Engineer: What is the target?

Analyst: A dUTP diphosphatase from a marine sediment metagenome, possibly one domain of it. The site spans its strands and loops, around an exposed phenylalanine with polar neighbours.

Engineer: The target sequence is: MLAIRIRTDEGVNVPAYATDGSSGVDIEAGESVRIFSETWQKVRTGLYFEIPEGFEMQVRSRSGLASRGIIIMNQPGTLDSDYRGELILIVHNLQKESYKIDKGDRIAQGVFVAVERAQFTLVDALNDTSRGEGGLGSTGVGSSCP

The starting 69-residue minibinder is: GVEDLSEDERAAKVDRVLNFVRDNPELRSLTPRASRILHEAFPRDHELLGRLFEAADNGDPAAIARLLQ

The two are predicted to dock like this:
């Protein structure tokens, strides 16, 4: 269980998992905002996280809203372990009609993920593998694959 | 007047202005500016909203362009 210290503005709920099997917590809007057709707006949450070193929180769309054309524009958004500011959501309305967000509406989800820091060593050539430069799903030949 | 419209009615008219701007080649490049101005005006600048609504209803791109400056 990852321990997260959290601060909230007045009247803002602490996020919760909807079910025991939920991968993310529901993020509620901290204010009411109307987002006009095919525009985006910043939406305050009133949430401030202290994320332990070695972790991040990813901000993602909720699938129900995404299917209606309401998405988190910069997903997956990253909250770094050293960020102490307010979580601000960038919500994009892809519909031809405005979308009204009411304070308390669940408009995004937050997923906590362990992250590694890379240390790079610059080289002139990479070691050969059976994949080599084969690419594109091959394990026998090739370089990097998607 | 605009103050007589419900919030939903006012929003629908804003959406019509935005669609007019997007759909008009003379105005299309102004879409980001229109979005910002309409979001800022929506809560209380009913005079600007009223002028924009009238210009869009009249199909008057030049009036829209002037109001968005």
């Amino acid at each position: 269980m990852l321990a997260i210290r959290i601060r909230t503005d007045e009247g803002v709920n602490v996020p919760a998992y909807a079910t025991d099997g939920s991968s993310g917590v529901d993020i509620e809007a901290g204010e009411s905002v109307r987002i006009f057709s095919e525009t985006w707006q910043k939406v305050r949450t009133g949430l401030y996280f202290e994320i332990p070193e070695g972790f991040e929180m990813q901000v993602r769309s909720r699938s129900g809203l995404a299917s209606r054309g309401i998405i988190i524009m910069n997903q997956p958004g990253t909250l770094d372990s050293d960020y102490r500011g307010e979580l601000i959501l960038i919500v994009h309305n892809l519909q031809k009609e405005s979308y009204k967000i009411d304070k308390g509406d669940r408009i995004a989800q937050g997923v906590f993920v362990a992250v590694e820091r890379a240390q790079f060593t610059l080289v002139d050539a990479l070691n050969d593998t059976s994949r080599g430069e084969g690419g594109l799903g091959s394990t026998g030949v090739g370089s990097s694959c998607p | 007047g605009v103050e007589d419209l419900s919030e939903d009615e006012r929003a629908a008219k804003v959406d019509r202005v935005l669609n007019f701007v997007r759909d008009n080649p003379e105005l299309r490049s102004l879409t980001p500016r229109a979005s910002r101005i309409l979001h800022e005006a929506f809560p209380r600048d009913h005079e600007l909203l009223g002028r924009l609504f009238e210009a869009a209803d009249n199909g008057d791109p030049a009036a829209i362009a002037r109001l968005l400056q």

How do they meet?

Analyst: All structures and outcomes here are computed predictions, not measurements. The binder's Val14 and Leu18, in helix 1, and His39 and Phe42, in helix 2, surround target Phe36. Its Glu7 and Asp8 form salt bridges with target Arg34, while its Asp15 and Arg22 hydrogen-bond to the target's backbone.

Engineer: What happens with binder Leu18 to Met and, in helix 2, Leu38 to Trp?

Analyst: The variant scores far below the starting design and has no reliable placement. Leu18 rests against target Phe36, which Leu38 only grazes. Flexible methionine may fit less well, or tryptophan may crowd the ring.

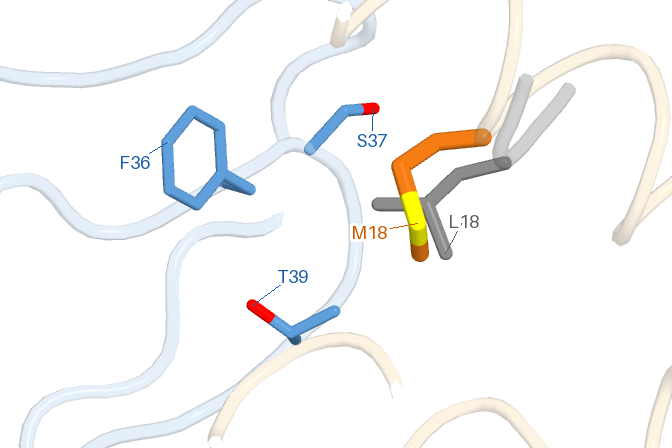
Binder Leu18 to Met near target Phe36, Ser37 and Thr39, with the old side chain gray, the new one orange and target residues blue. Here and below, any dashes link polar atoms that lie close in one sampled model; the description keeps to bonds found in a majority of the models.

Engineer: And Thr31 to Glu and His39 to Tyr in helix 2, with His46 to Pro in helix 3?

Analyst: Computed binding goes down sharply, and the binder's position becomes uncertain. Of the original residues, only His39 steadily touches the target, lying against Phe36 and Thr39 and hydrogen-bonding to Gln41. Which replacement matters is unclear from this variant.

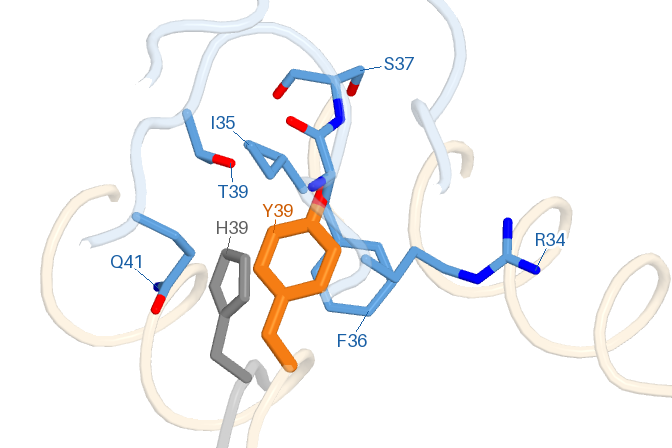
Binder His39 to Tyr, laid onto the earlier pose, near target Phe36, Thr39 and Gln41.

Engineer: What about Asp15 to Tyr with Leu18 to Ile?

Analyst: They are predicted to weaken binding greatly, with no dependable docking. Asp15 hydrogen-bonds to the backbone of target Ser37 and Ser98, which bulky tyrosine probably cannot mimic. Isoleucine also changes the shape offered to target Phe36. The starting design stays the running best.

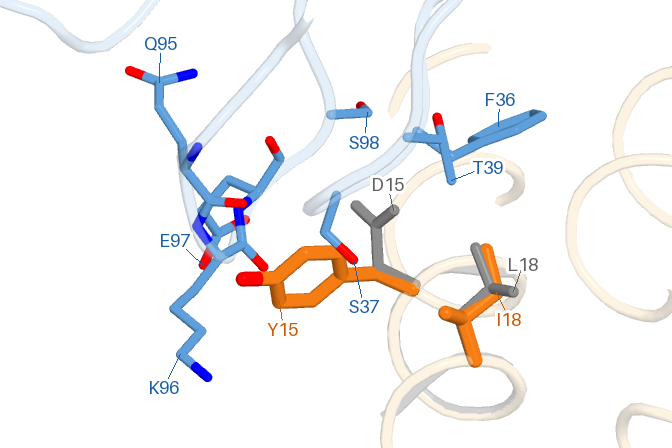
Binder Asp15 to Tyr and Leu18 to Ile, laid onto the earlier pose, near target Phe36, Ser37 and Ser98.

Engineer: Suppose His39 to Tyr and His46 to Pro come with Ile64 to Val, in helix 4.

Analyst: This variant scores far above the starting design and becomes the running best, carrying all three replacements forward. Tyr39 still lies against target Phe36, Thr39 and Gln41, but trades histidine's hydrogen bond to Gln41 for bonds to Thr39 and the Phe36 backbone. Its longer, hydroxyl-tipped ring plausibly suits this partly polar patch. Binder Asp15 and Arg22 lose their bonds to the target's Ser37 side chain.

Engineer: Is the tyrosine responsible?

Analyst: Plausibly, since Pro46 and Val64 make no steady target contact, but it isn't isolated. The earlier variant with Tyr39 and Pro46 had Glu31 and lacked Val64, so one of those differences matters, for reasons the contacts don't reveal.

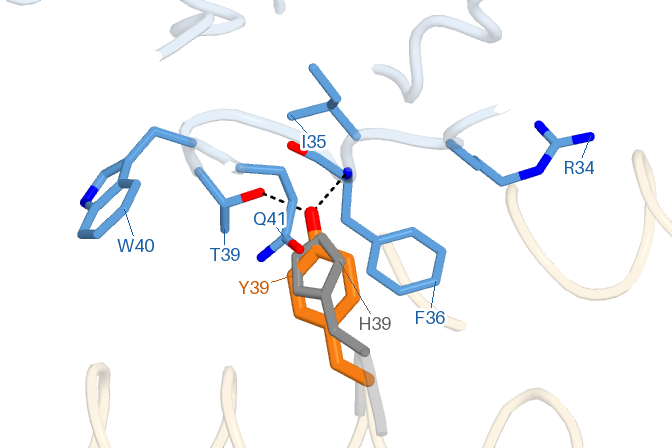
Binder His39 to Tyr near target Phe36, Thr39 and Gln41.

Engineer: What do Glu7 to Gly, Ala11 to Lys and Tyr39 to Phe do?

Analyst: The predicted effect is strongly negative, and no clear binding mode emerges. Glycine cannot form Glu7's salt bridge with target Arg34, and lysine brings positive charge where Ala11 touches that arginine. Phenylalanine lacks tyrosine's hydrogen-bonding hydroxyl. Any of these could contribute.

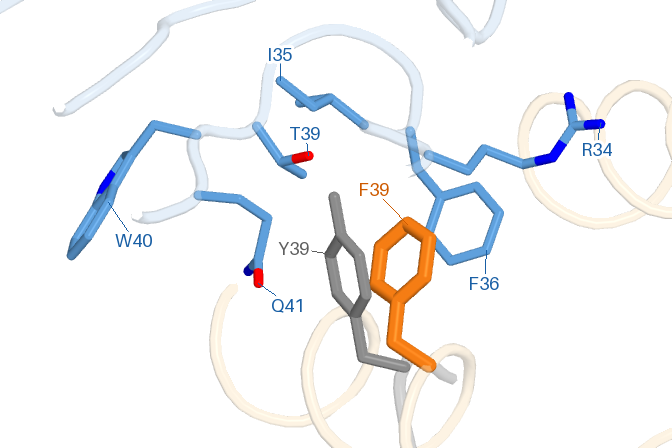
Binder Tyr39 to Phe, laid onto the earlier pose, near target Phe36, Thr39 and Gln41.

Engineer: And Glu7 to Gln with Tyr39 to Gln?

Analyst: Computed binding goes down relative to the running best. Neutral Gln7 loses touch with target Arg34. Gln39 keeps tyrosine's neighbours and hydrogen-bonds to the backbone of target Arg34 and Phe36, but not to Thr39. Binder Asp15 lets go of target Ser37, while binder Arg22 and Ser35 gain bonds to it. These gains apparently don't repay the lost charge, ring and contacts.

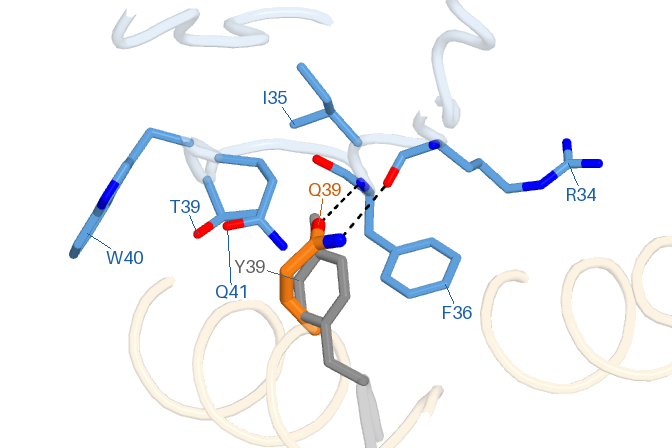
Binder Tyr39 to Gln near target Arg34, Phe36 and Thr39.

Engineer: How about Val14 to Glu, Tyr39 to Ile and Phe42 to Met?

Analyst: That combination scores far below the running best, without a trustworthy pose. All three original residues touch target Phe36. Removing two rings and placing a charge beside that nonpolar side chain probably disrupts its enclosure.

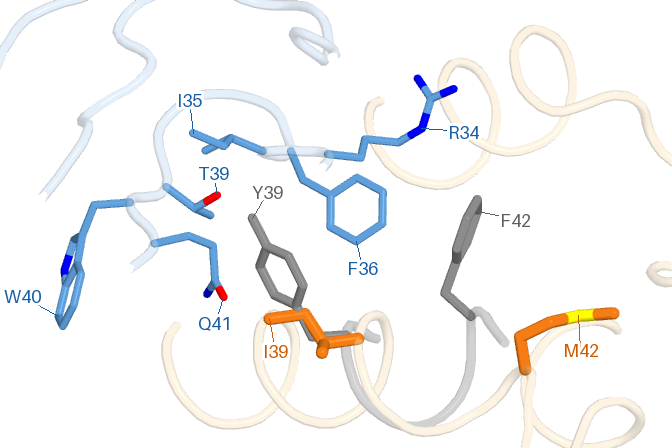
Binder Tyr39 to Ile and Phe42 to Met, laid onto the earlier pose, near target Arg34, Phe36 and Thr39.

Engineer: What comes of Ser35 to His and Phe42 to Asp, both in helix 2?

Analyst: They are predicted to weaken binding substantially, leaving the placement unresolved. Phe42 lies against target Arg34 and Phe36. Aspartate could attract the arginine but offers little nonpolar surface for the ring. Histidine also adds bulk where Ser35 just brushes target Thr39.

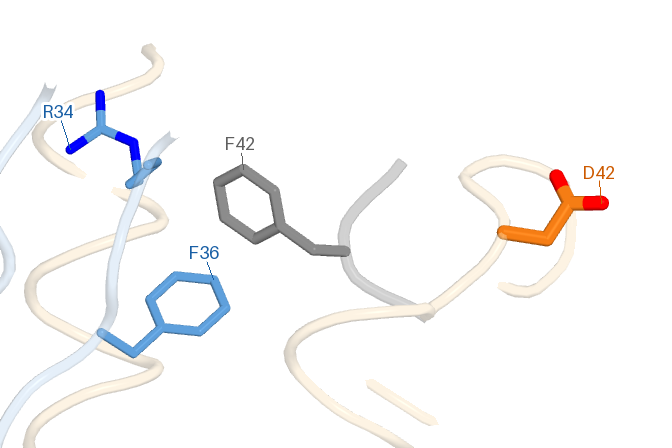
Binder Phe42 to Asp, laid onto the earlier pose, near target Arg34 and Phe36.

Engineer: Take Ser35 to Ala, Tyr39 to Ile and, in helix 4, Leu67 to Ala.

Analyst: Computed binding goes down a long way. Ile39 touches target Phe36 and Gln41, but loses Thr39 and tyrosine's hydrogen bonds, a likely cost. Binder Leu18 also leaves target Phe36, though binder Arg22 regains its bond to target Ser37. Ala35, like serine, only skims target Thr39, and position 67 has no steady contact either way.

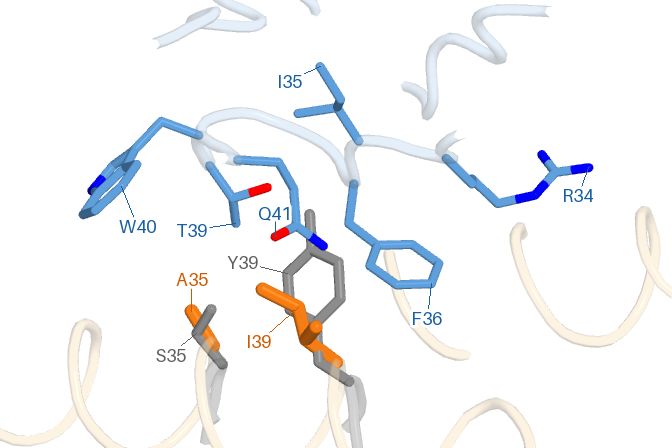
Binder Tyr39 to Ile and Ser35 to Ala near target Phe36, Thr39 and Gln41.

Engineer: And Asn19 to Asp, in helix 1, with Tyr39 to Ile and Phe42 to Ala?

Analyst: The predicted effect is heavily negative, with no convincing docked arrangement. Losing both rings probably uncovers target Phe36. Asn19 lightly touches target Ser37, Glu38 and Lys96, so an aspartate there could meet either repulsion or attraction.

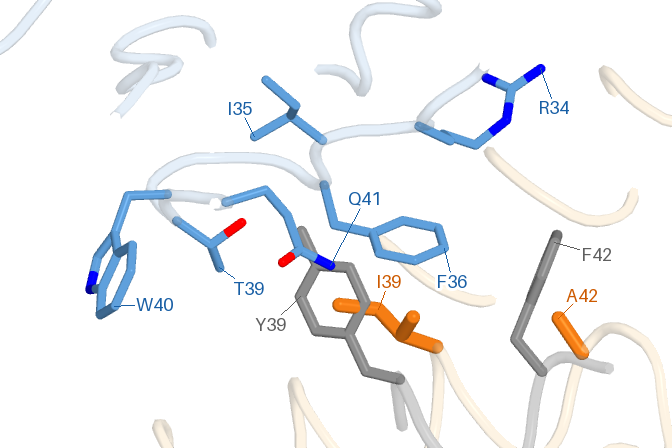
Binder Tyr39 to Ile and Phe42 to Ala near target Arg34, Phe36 and Thr39.

Engineer: What about Asp4 to Gly, in a loop, with Ser35 to Val?

Analyst: The pair is predicted to strengthen binding, and both replacements enter the running best. Val35 settles against target Thr39, which serine hardly reaches. Its methyl groups plausibly suit threonine's nonpolar side. Neither Asp4 nor Gly4 steadily contacts the target, so valine is the likelier contributor, though it isn't isolated.

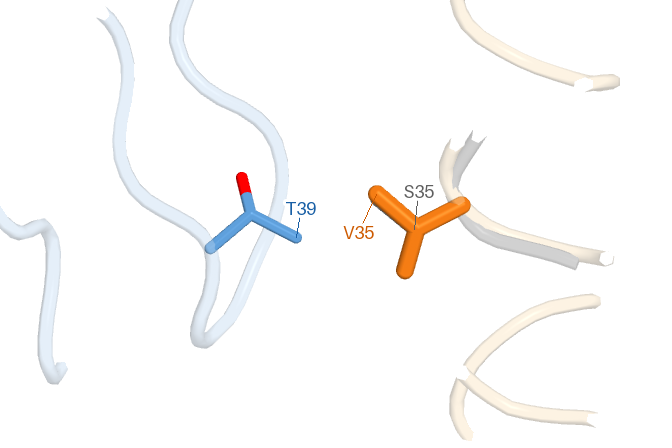
Binder Ser35 to Val beside target Thr39.

Engineer: How do Ala11 to Leu, Leu18 to Val and Leu38 to Phe fare?

Analyst: They score far below the running best, and the docking is uncertain. Leucine may crowd target Arg34 where small Ala11 fits. Around target Phe36, valine shortens Leu18's reach while phenylalanine enlarges a marginal contact, so the fit may suffer despite staying nonpolar.

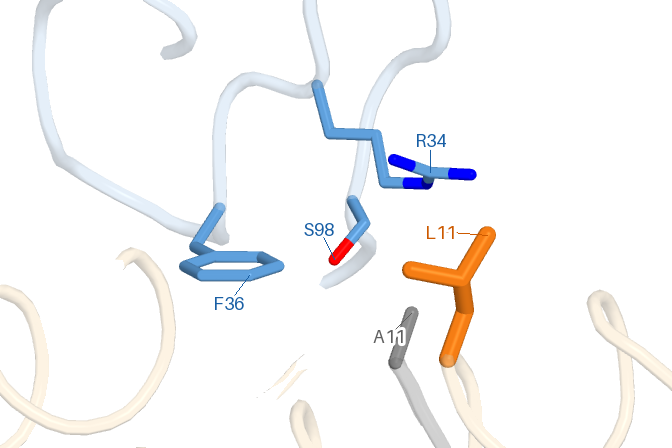
Binder Ala11 to Leu near target Arg34, Phe36 and Ser98.

Engineer: And Glu7 to Gly, Leu18 to Phe and Leu38 to Ile?

Analyst: Computed binding goes down steeply, with no well-defined pose. The binder gives up Glu7's salt bridge to target Arg34 and reshapes both leucines near target Phe36. Smaller, larger and similarly sized residues at position 18 all accompany large predicted losses, suggesting a shape preference, though other replacements always come with them.

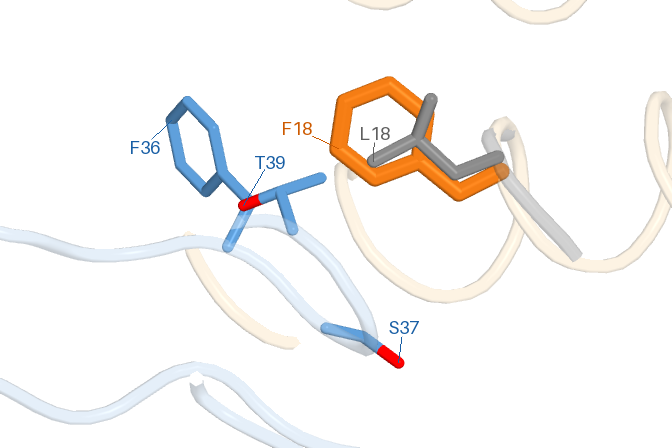
Binder Leu18 to Phe, laid onto the earlier pose, near target Phe36, Ser37 and Thr39.

Engineer: What follows from Asn19 to Gln, Arg22 to Gln and Val35 to Thr?

Analyst: A large negative predicted effect, and no reliable placement. Arg22 hydrogen-bonds to the backbone of target Ser37 and Glu38, and shorter, neutral glutamine may not reach. Threonine makes Val35's contact with target Thr39 more polar, while Gln19 lengthens a peripheral side chain. Their contributions can't be separated.

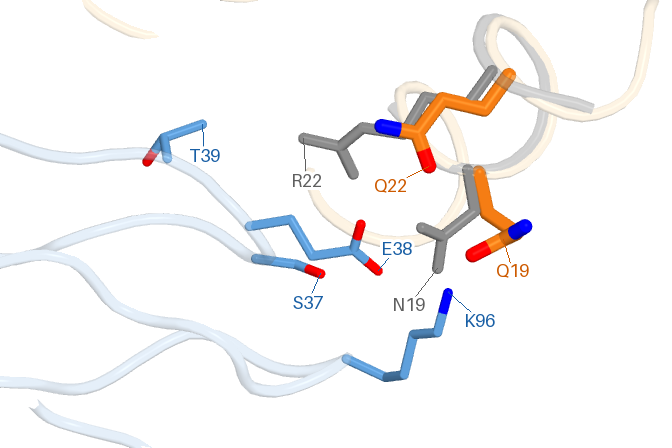
Binder Arg22 to Gln and Asn19 to Gln, laid onto the earlier pose, near target Ser37, Glu38 and Lys96.

Engineer: Consider Val35 to Ala with Tyr39 to Ile.

Analyst: This variant is predicted to weaken binding considerably. Ala35 scarcely reaches target Thr39, and Ile39 touches target Phe36 and Gln41 without hydrogen bonds. Both replacements withdraw from target Thr39, which suggests that covering it matters.

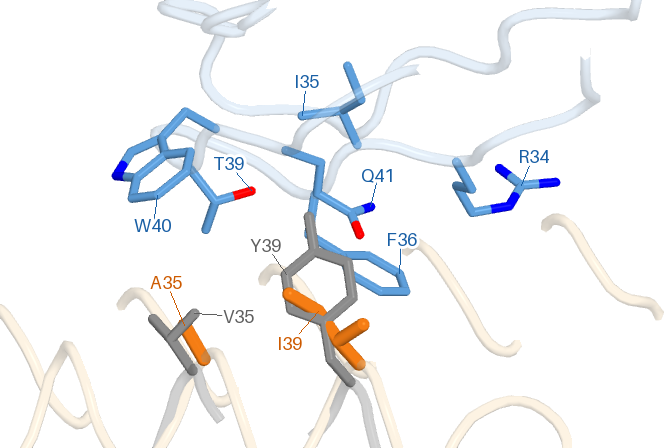
Binder Tyr39 to Ile and Val35 to Ala near target Phe36, Thr39 and Gln41.

Engineer: What about Val14 to Ile, Arg22 to Tyr and Phe42 to Tyr?

Analyst: The variant scores far below the running best, and its pose is doubtful. Ile14 and Tyr42 add a carbon and a hydroxyl beside target Phe36, where space may be tight. Tyr22 probably cannot reproduce arginine's bonds to the backbone of target Ser37 and Glu38.

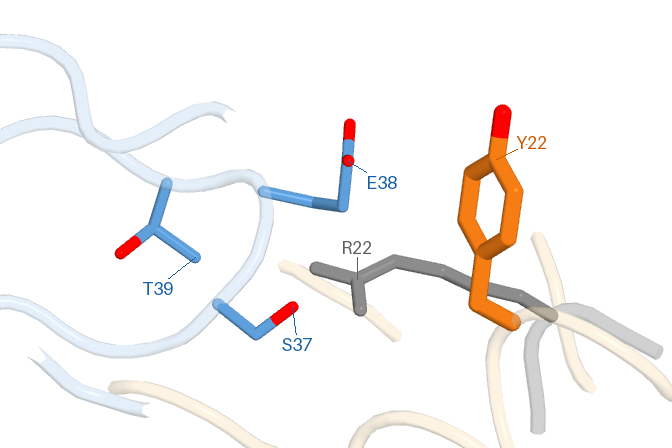
Binder Arg22 to Tyr near target Ser37, Glu38 and Thr39.

Engineer: And Val14 to Met, Arg22 to Asn and Tyr39 to Gln?

Analyst: Computed binding goes down greatly, with no settled arrangement. Methionine may crowd target Phe36, and asparagine lacks Arg22's reach toward target Glu38. Gln39 retains a pose in the earlier variant, so the other replacements may contribute, although the backgrounds differ.

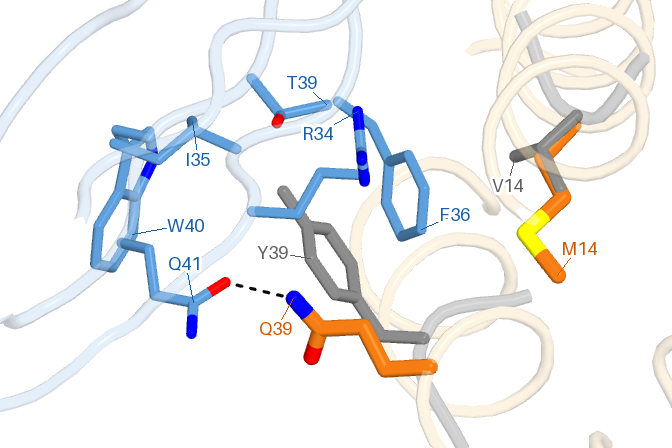
Binder Tyr39 to Gln and Val14 to Met near target Phe36, Thr39 and Gln41.

Engineer: Which design is best overall?

Analyst: The one carrying Asp4 to Gly, Ser35 to Val, His39 to Tyr, His46 to Pro and Ile64 to Val. It scores far above the start, with a confidently predicted interface.

Its sequence is: GVEGLSEDERAAKVDRVLNFVRDNPELRSLTPRAVRILYEAFPRDPELLGRLFEAADNGDPAAVARLLQ

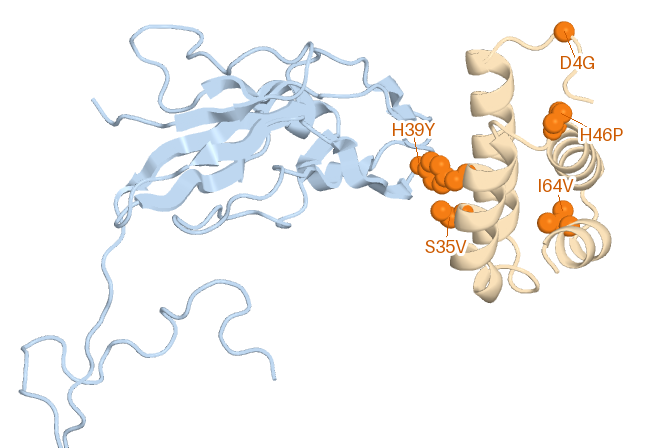
The whole final complex, with the target pale blue, the binder pale orange and side chains that differ from the start as orange spheres.

Engineer: So what does this target want from a binder?

Analyst: The predictions favor a close nonpolar fit around target Phe36, supplied by binder Val14, Leu18 and Phe42. At binder position 39 they favor tyrosine, whose ring joins that enclosure while its hydroxyl can bond to target Thr39 and the Phe36 backbone. Binder Val35 adds a compact nonpolar contact with target Thr39.

Around that centre, they favor acidic binder residues at 7 and 8 and a small one at 11, facing target Arg34. Binder Asp15 and Arg22 supply the short acceptor and long donor that meet the target's backbone at Ser37, Glu38 and Ser98.

Because the replacements come in groups, each preference is an inference. Taken together, the predictions argue against removing those polar anchors, losing the ring or hydroxyl at binder position 39, and putting charge, extra bulk or gaps beside target Phe36.